# Reading a nanobody interface on a PemK/MazF family toxin

A phenylalanine on a helix near the target's C-terminus lay at the center of this site, surrounded by nonpolar side chains from a nanobody (VHH). The target was a PemK/MazF family toxin from a type II toxin-antitoxin system.

Target sequence: MKPYQRGDVVIIDVPIPASGHVQGGKRPWVIVQNNMGNQFSPTSIVVPLTTKMKRLEMPTHVAFVWENLEQSMVECEQVRVIDITEDWKYVCTLPPQIMSHIDTALRNAFFYGGGVTDGE

Starting nanobody: QLQLVESGGGLVQAGGSMRLSCAASGSIINLILGWHRQAPGKQRELVAAILGSLIIYDDSVKGRFTISRDNTKNTVYLQMNSLKVEDTAVYYCARIILEGEGPRKYWGQGTQVTVSS

This is the structural model for those sequences.
């Protein structure tokens, strides 16, 4: 079986956290790990997709329409590392233009994340 | 609580190189770690961040600085090449937390880097 690649959209079932603020449950995620990591690592780096178009102005969100996906938004502030399992299901692969916007949004997540000022 | 200790700073001439280290008291696997810097009279700014193989640089250092990590030593590195006087700052290692009750950063003590012309 081929390893997943950067830009793949995969269905992953992630436990729903008690806080309720972090994305979880069975939903699509975008792989943002580079392809060397995808070939050799037992883990992947992923960001969640949602159909809820809230806070579209956030520099960490990327909205798009692509192939058989409903209009979707990536929430790059919820980037995480997840163990790769056999239960992952491939959906589609995003084009380079959408992935370029996701790269920018990941940069924004790291630059704007952290600190008490975000919680004021 | 994860502790972070920076080392490797000092005085270097412009055009020179220097490597900073950030030793963590525990595992850095699955953590977002980054280097920030604070020049006199300026706000602390992110220089580079790493999560697994995902690496992000500030535009001002891209091509000159390289962030890396050694998970077996729980250490993050910043290799700084082609140093400029403008790179003079206190450099901080930080753990960046994006989940939970909003974004948080946890800092080390800092190490001074001074670039002379």
């Amino acid at each position: 079986m081929k390893p997943y690649q950067r830009g793949d959209v995969v269905i992953i079932d992630v436990p729903i956290p008690a806080s309720g603020h972090v994305q979880g449950g069975k939903r699509p995620w975008v792989i943002v790990q580079n392809n060397m990591g995808n070939q050799f690592s037992p883990t992947s780096i992923v960001v969640p997709l949602t159909t809820k178009m809230k806070r579209l102005e956030m520099p960490t969100h990327v909205a798009f329409v692509w192939e058989n996906l409903e209009q979707s938004m990536v929430e790059c502030e919820q980037v995480r590392v997840i163990d790769i399992t056999e239960d992952w299901k491939y959906v589609c692969t995003l084009p380079p233009q959408i992935m370029s916007h996701i790269d920018t949004a990941l940069r924004n997540a790291f630059f704007y994340g952290g600190g008490v000022t975000d919680g004021e | 609580q994860l502790q972070l200790v920076e080392s490797g700073g000092g005085l270097v001439q412009a055009g020179g190189s220097m490597r900073l280290s950030c030793a963590a008291s525990g595992s850095i696997i699955n953590l977002i770690l980054g280097w920030h810097r604070q020049a006199p009279g300026k706000q602390r700014e992110l220089v580079a961040a790493i999560l697994g193989s995902l690496i992000i640089y500030d535009d001002s250092v891209k091509g000159r600085f390289t962030i890396s990590r050694d998970n077996t030593k729980n250490t993050v590195y910043l290799q700084m090449n082609s140093l400029k006087v403008e790179d003079t700052a206190v450099y901080y290692c930080a753990r960046i937390i994006l989940e939970g009750e909003g974004p948080r950063k946890y800092w080390g003590q800092g190490t001074q880097v001074t670039v002379s012309s």

All structures and outcomes here were computed predictions, and none was measured at the bench. Numbering runs sequentially along each chain, without an antibody scheme.

That phenylalanine, target F110, touched binder I32 in CDR1, L46 in the framework, A49, L54 and I56 in CDR2, and L98 in CDR3. Nearby, target R107 formed a salt bridge with binder D59. Each candidate below was made by mutating the running best nanobody, initially this starting design, and was compared with it.

## 1. L54I + E99D

Binder L54 lay against target I45, L106 and F110, while binder E99 only grazed target V22. The candidate scored below the running best. It had no reliable placement on the target; perhaps isoleucine's earlier branch fitted the leucine's niche poorly, though E99D could have contributed.

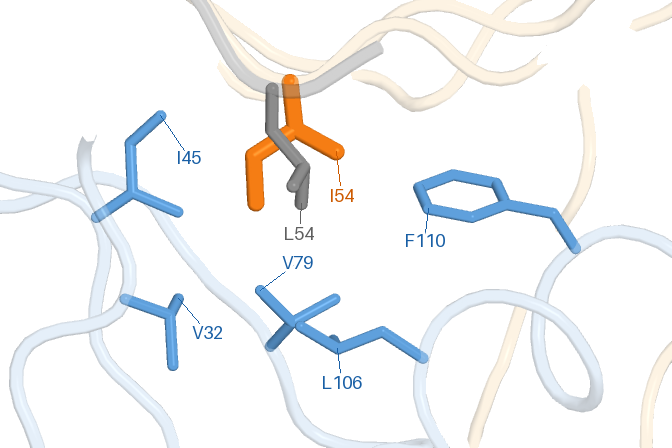
L54I near target I45, L106 and F110, with the old side chain gray, the new one orange and target residues blue. Only one of the repeated predictions is pictured each time, with dashes for its possible hydrogen bonds; the discussion ignores those that don't recur across predictions.

## 2. S53Q + E99L

Both binder positions were peripheral, with S53 brushing target Q33, N34 and I45, and E99 just reaching target V22. The pair was computed to be unfavorable. No dependable complex emerged, and such faint original contacts did not explain why.

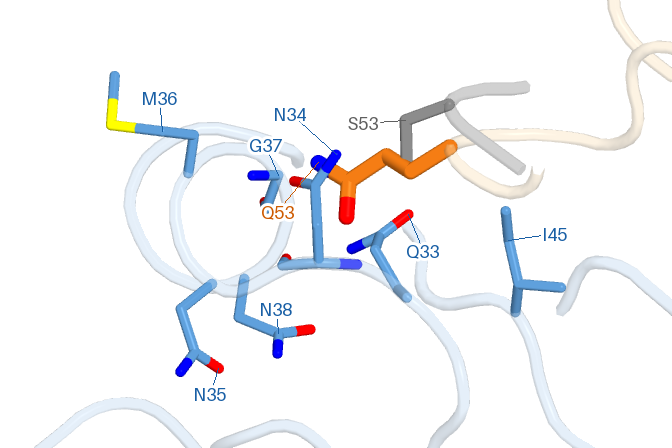
S53Q overlaid on the earlier pose, near target Q33, N34 and I45.

## 3. L54W + R104S

Tryptophan replaced the leucine beside target I45, L106 and F110, and serine replaced an arginine that skimmed target G115. These mutations were predicted to be harmful. The nanobody's position became uncertain, plausibly because the indole ring was too large for the space.

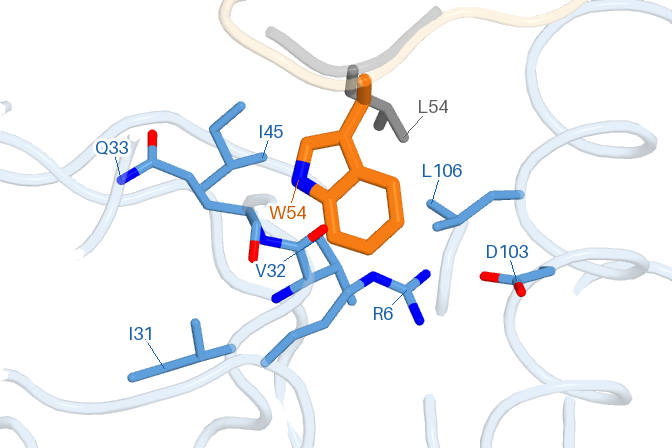
L54W overlaid on the earlier pose, near target V32, I45 and L106.

## 4. S53H + I97L

Binder S53 sat at the fringe of target Q33, N34 and I45, whereas binder I97 had no lasting partner on the target. This candidate fell below the running best and could not be placed convincingly. Histidine may have crowded the rim, or leucine may have altered the shape of CDR3.

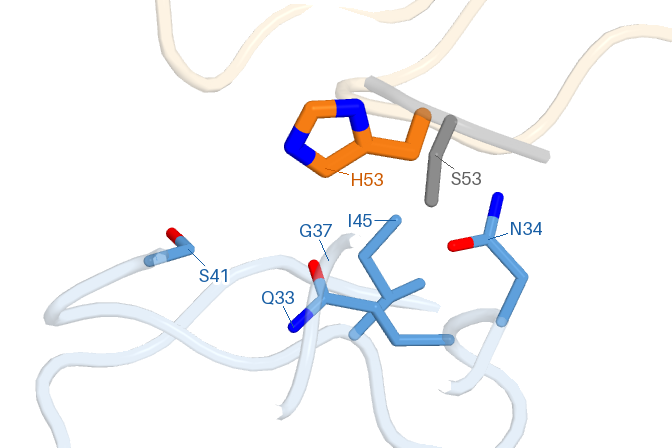
S53H beside target Q33, N34 and I45.

## 5. Y57V + L98I

Binder Y57 made a backbone hydrogen bond to target R107, and binder L98 rested on target E77, A109 and F110. The combination was computed to be unfavorable, leaving the starting design in place. With no trustworthy pose, one could only guess that β-branched side chains disturbed the local backbone or packing.

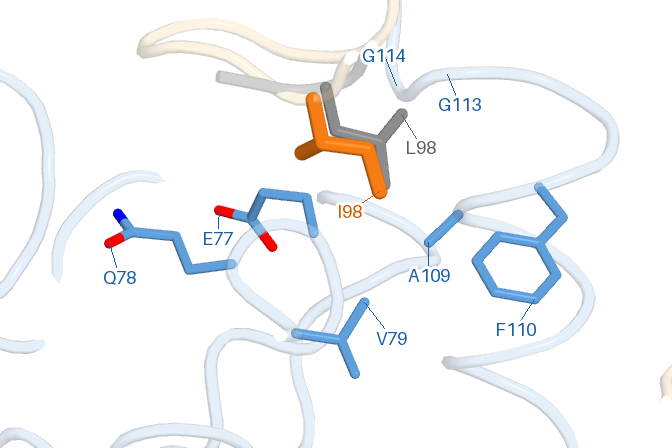
L98I beside target E77, A109 and F110.

## 6. G52A

Binder G52, lacking a side chain, scarcely reached target I45. Alanine scored above it, and this candidate became the running best. A52 now packed against target I45. The gain belonged to this one mutation, probably because the methyl group filled a small nonpolar gap, and perhaps also because alanine restrained CDR2.

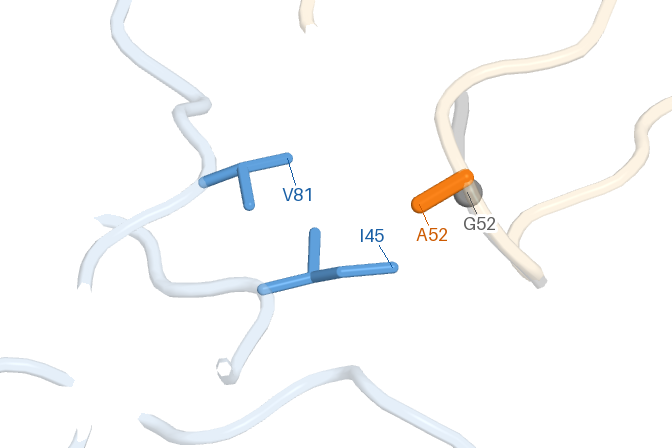
G52A beside target I45 and V81.

## 7. N30F + L51T

In the running best, binder N30 leaned on target V81, and binder L51 covered target V79 and V81. The pair was predicted to be very harmful, and no credible pose remained. A short, polar threonine would likely cover those valines poorly, although the bulky phenylalanine might also have interfered.

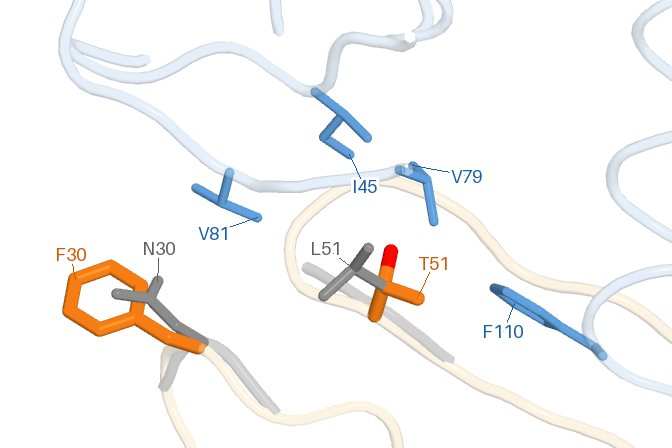
N30F + L51T overlaid on the earlier pose, near target V79 and V81.

## 8. I32V

Binder I32 was one of the side chains surrounding target F110. Shortening it was predicted to be harmless but brought no gain, so it was not kept. Valine still reached the ring, while binder N30 lost touch with target V81. Either aliphatic residue apparently sufficed in this background.

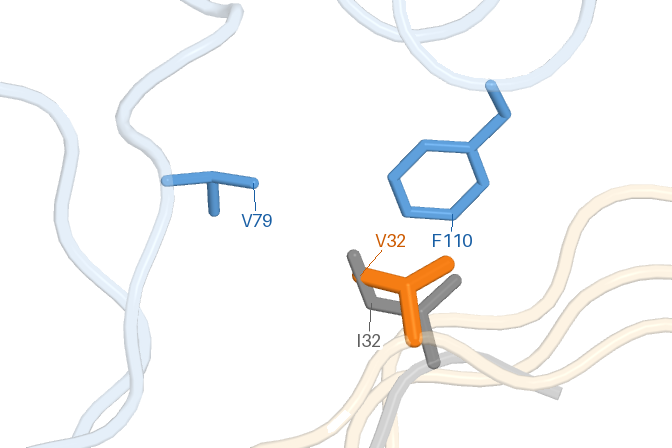
I32V beside target V79 and F110.

## 9. I32K + S53Y

Lysine replaced the isoleucine on target F110, and tyrosine replaced the serine bordering target Q33, N34 and I45. The candidate scored far below the running best, with no well-defined complex. Burying a charge in the nonpolar center was a likely cost, and crowding by tyrosine another.

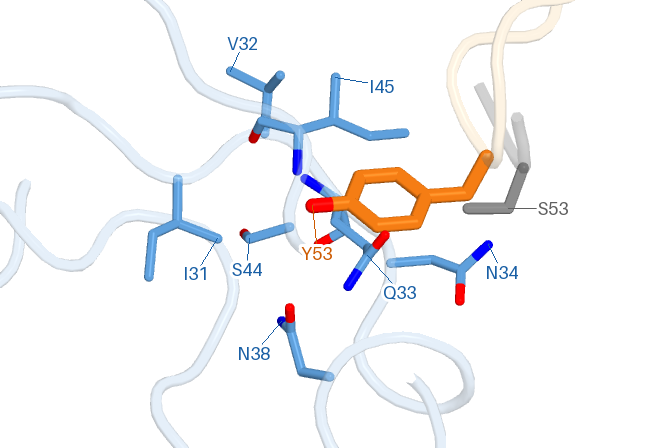
S53Y overlaid on the earlier pose, near target Q33, N34 and I45.

## 10. I56M + P103R

Binder I56 spanned target L106, R107, F110 and F111, while binder P103 lay against target G113. Together the mutations were computed to be strongly favorable, and both entered the running best.

M56 kept the same partners. R103 hydrogen-bonded to the backbone of target F110 and F111, leaned on target Y112, and paired its own backbone with that of target G115 and T117. Binder E101 gained contact with target M58 and a backbone bond to target G114, and binder K105 met target V116, though binder D58 left target F111.

Replacing proline frees a backbone NH, and arginine suits the exposed carbonyls at a helix end. This suggested that CDR3 drove the gain, but better packing by methionine could not be excluded.

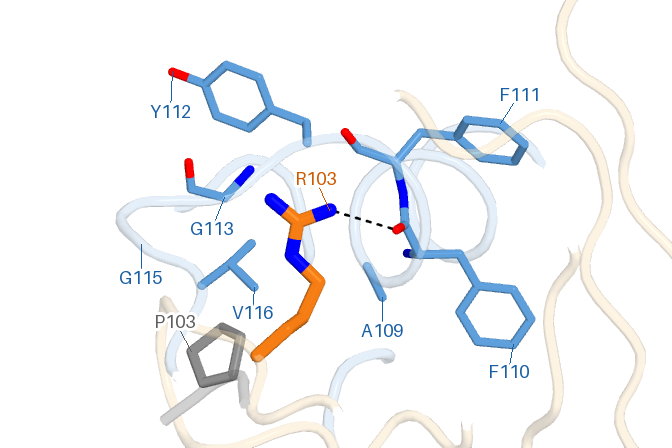
P103R beside target F110, F111, Y112 and G115.

## 11. I32V

Binder I32, still against target F110, was shortened in the new background. This time valine scored below the running best. It retained the ring contact, and binder E101 gained packing with target R55, but E101 lost its backbone bond to target G114 and binder K105 released target V116 and T117. A small change at the center may have shifted the newly engaged CDR3.

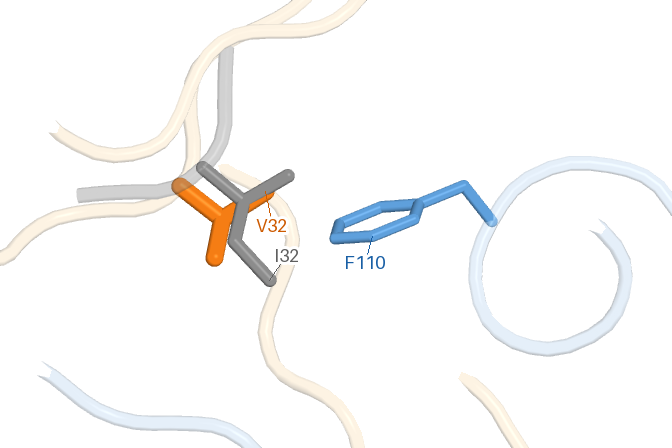
I32V beside target F110.

## 12. S53T + R104D

Binder S53 still grazed target Q33, N34 and I45, and binder R104 now rested on target G119. The pair was predicted to be severely harmful. T53 gained a hydrogen bond to target Q33, but D104 found no stable partner. Binder E101 lost its salt bridge to target R55 and its contact with target M58, binder N30 left target V81, and binder E99 approached the like-charged target E77. Another carboxylate may have rearranged an already acidic CDR3, outweighing the new bond.

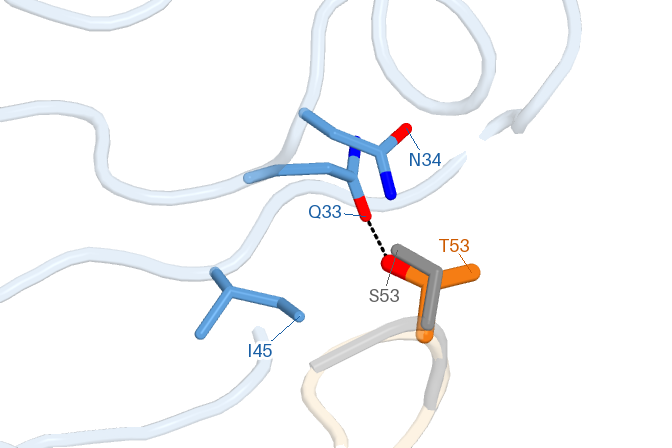
S53T beside target Q33, N34 and I45.

## 13. L51H + E101Y

Binder L51 covered target V79 and V81. Binder E101 engaged the target through a salt bridge to R55, packing with M58 and a backbone bond to G114. Replacing both was computed to be highly unfavorable, and the pose was unresolved. A polar ring on the valines and the loss of a charge pair were both plausible causes.

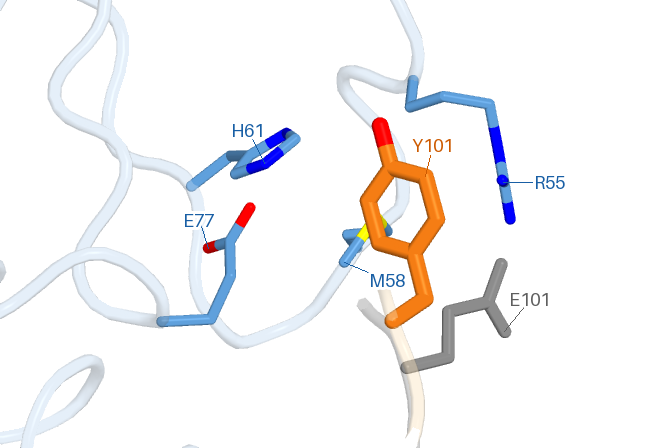
E101Y overlaid on the earlier pose, near target R55 and M58.

## 14. S53R + L98M

Arginine replaced the serine alongside target Q33, N34 and I45, and methionine replaced the leucine on target E77, A109 and F110. The result scored far below the running best and lacked a reliable pose. Arginine may have been too large for the rim, or methionine a poor match for leucine's branched shape.

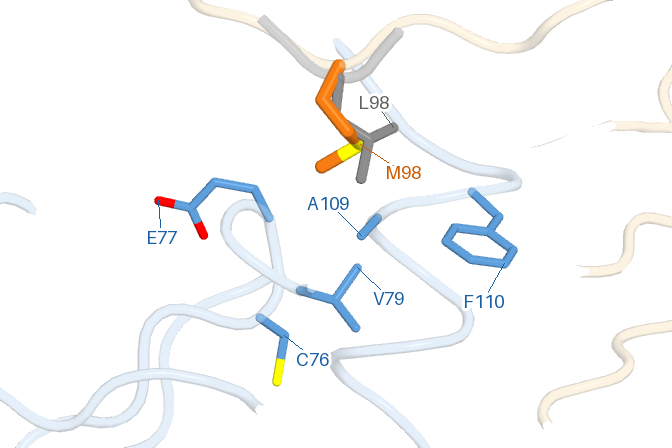
L98M overlaid on the earlier pose, near target E77, A109 and F110.

## 15. L51W + R104W

Tryptophans replaced binder L51, on target V79 and V81, and binder R104, on target G119. This was predicted to be very harmful, with no convincing arrangement of the two chains. If position 51 was responsible, hydrophobicity alone was insufficient there and size mattered too.

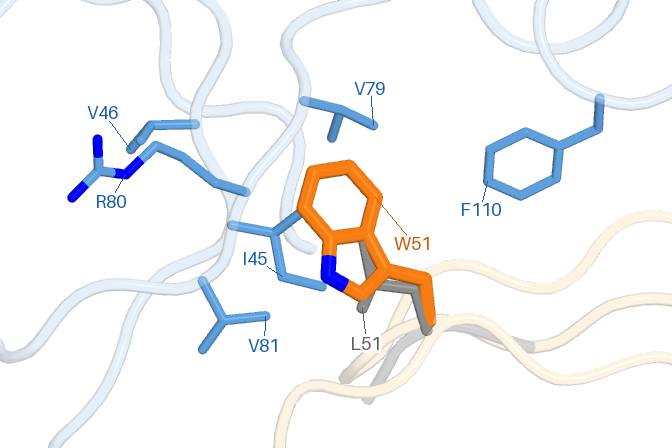
L51W overlaid on the earlier pose, near target V79, V81 and F110.

## 16. G102D + R103G

Binder G102 lightly touched target G114 and G115, while binder R103 held the end of the target helix and the tail beyond it. The candidate scored below the running best. Neither new residue kept a steady contact, and the nanobody shifted. Binder L51 reached target F110 as binder L46 left it, binder N30 lost target V81, and binder E101 lost its salt bridge to target R55. CDR3 had probably lost an anchor, though the mutations were not separated.

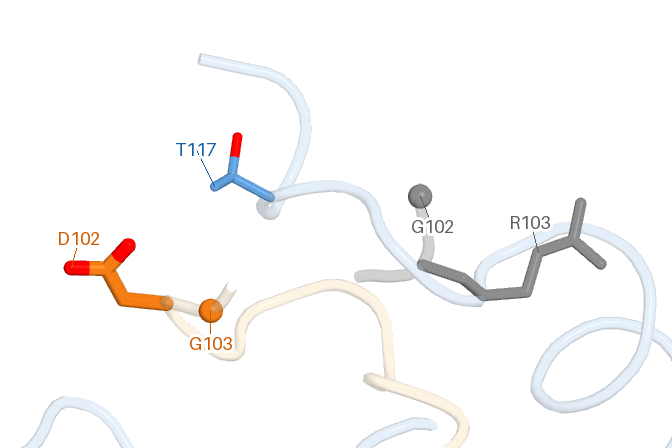
G102D + R103G near target T117, with the old binder overlaid on the new pose.

## 17. L98D

Binder L98 sat against target E77, A109 and F110. Aspartate alone was computed to be strongly unfavorable, leaving no dependable pose. It likely both removed nonpolar cover from target F110 and put a negative charge next to target E77.

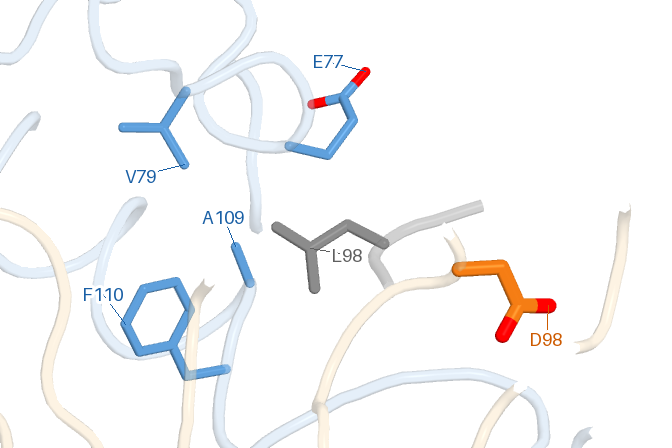
L98D overlaid on the earlier pose, near target E77, A109 and F110.

## 18. R103N + K105Y

Binder R103 bonded to the backbone of target F110, F111, G115 and T117 and touched target Y112. Binder K105 lay on target V116 and made backbone bonds to target T117 and G119. The pair was predicted to be helpful and was carried forward.

N103 hydrogen-bonded to the backbone of target A109, while Y105 made no persistent contact. Binder E101 moved its backbone bond from target G114 to G113, which binder G102 also engaged. Binder D58 regained target F111, and binder R104 and Y106 released target G119. CDR3 seemed to trade the distant, presumably mobile tail for a hold nearer the helix, although neither mutation could be credited alone.

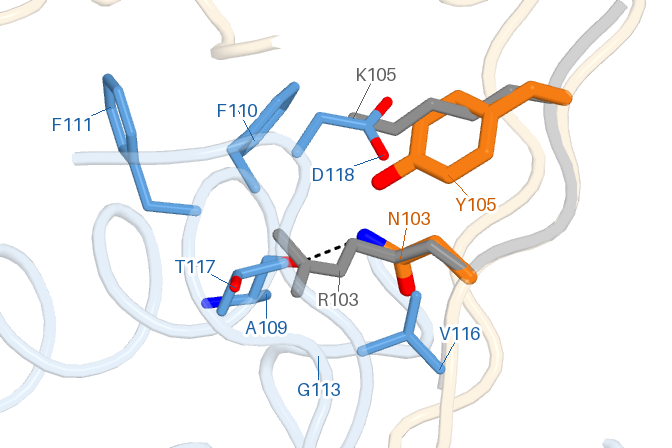
R103N + K105Y with target A109, F110, G113 and V116.

## The overall best

Candidate 18, carrying G52A + I56M + P103N + K105Y relative to the start, ranked highest. It scored far above the starting design and had a confidently predicted interface.

Final nanobody: QLQLVESGGGLVQAGGSMRLSCAASGSIINLILGWHRQAPGKQRELVAAILASLIMYDDSVKGRFTISRDNTKNTVYLQMNSLKVEDTAVYYCARIILEGEGNRYYWGQGTQVTVSS

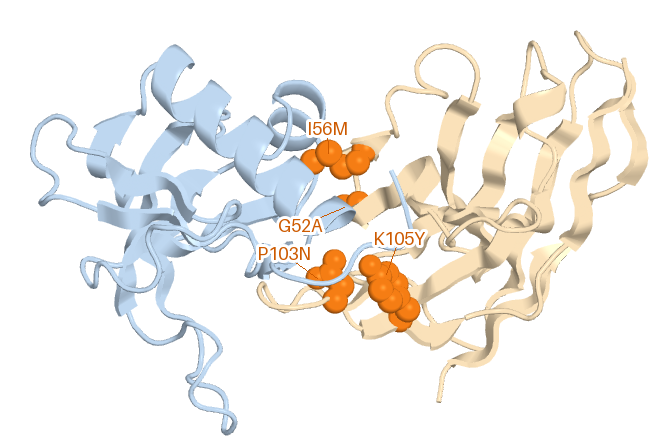
The final complex, with the target pale blue, the binder pale orange and side chains that differ from the start as orange spheres.

## What this target wants from a binder

The predictions favored a closely fitted nonpolar surface around target F110 and F111, supplied by binder I32, L46, A49, L54, M56 and L98. Binder L51 and the small A52 extended it over target V79, V81 and I45. Isoleucine was the safer choice at binder position 32, since valine was tolerated in only one of two backgrounds.

Around that center, the favored design paired binder D59 with target R107 and binder E101 with target R55. Its CDR3 recognized main chain, with binder G100, E101 and G102 bonding along target G113 and G114. A hydrogen-bond donor at binder position 103, asparagine or arginine, appeared to suit the helix end.

The clearest thing to avoid was a negative charge at binder position 98. The predictions also disfavored candidates that replaced binder L51, S53 or L54, put lysine at position 32, or added aspartate at 102 or 104, though all of those warnings came from paired mutations.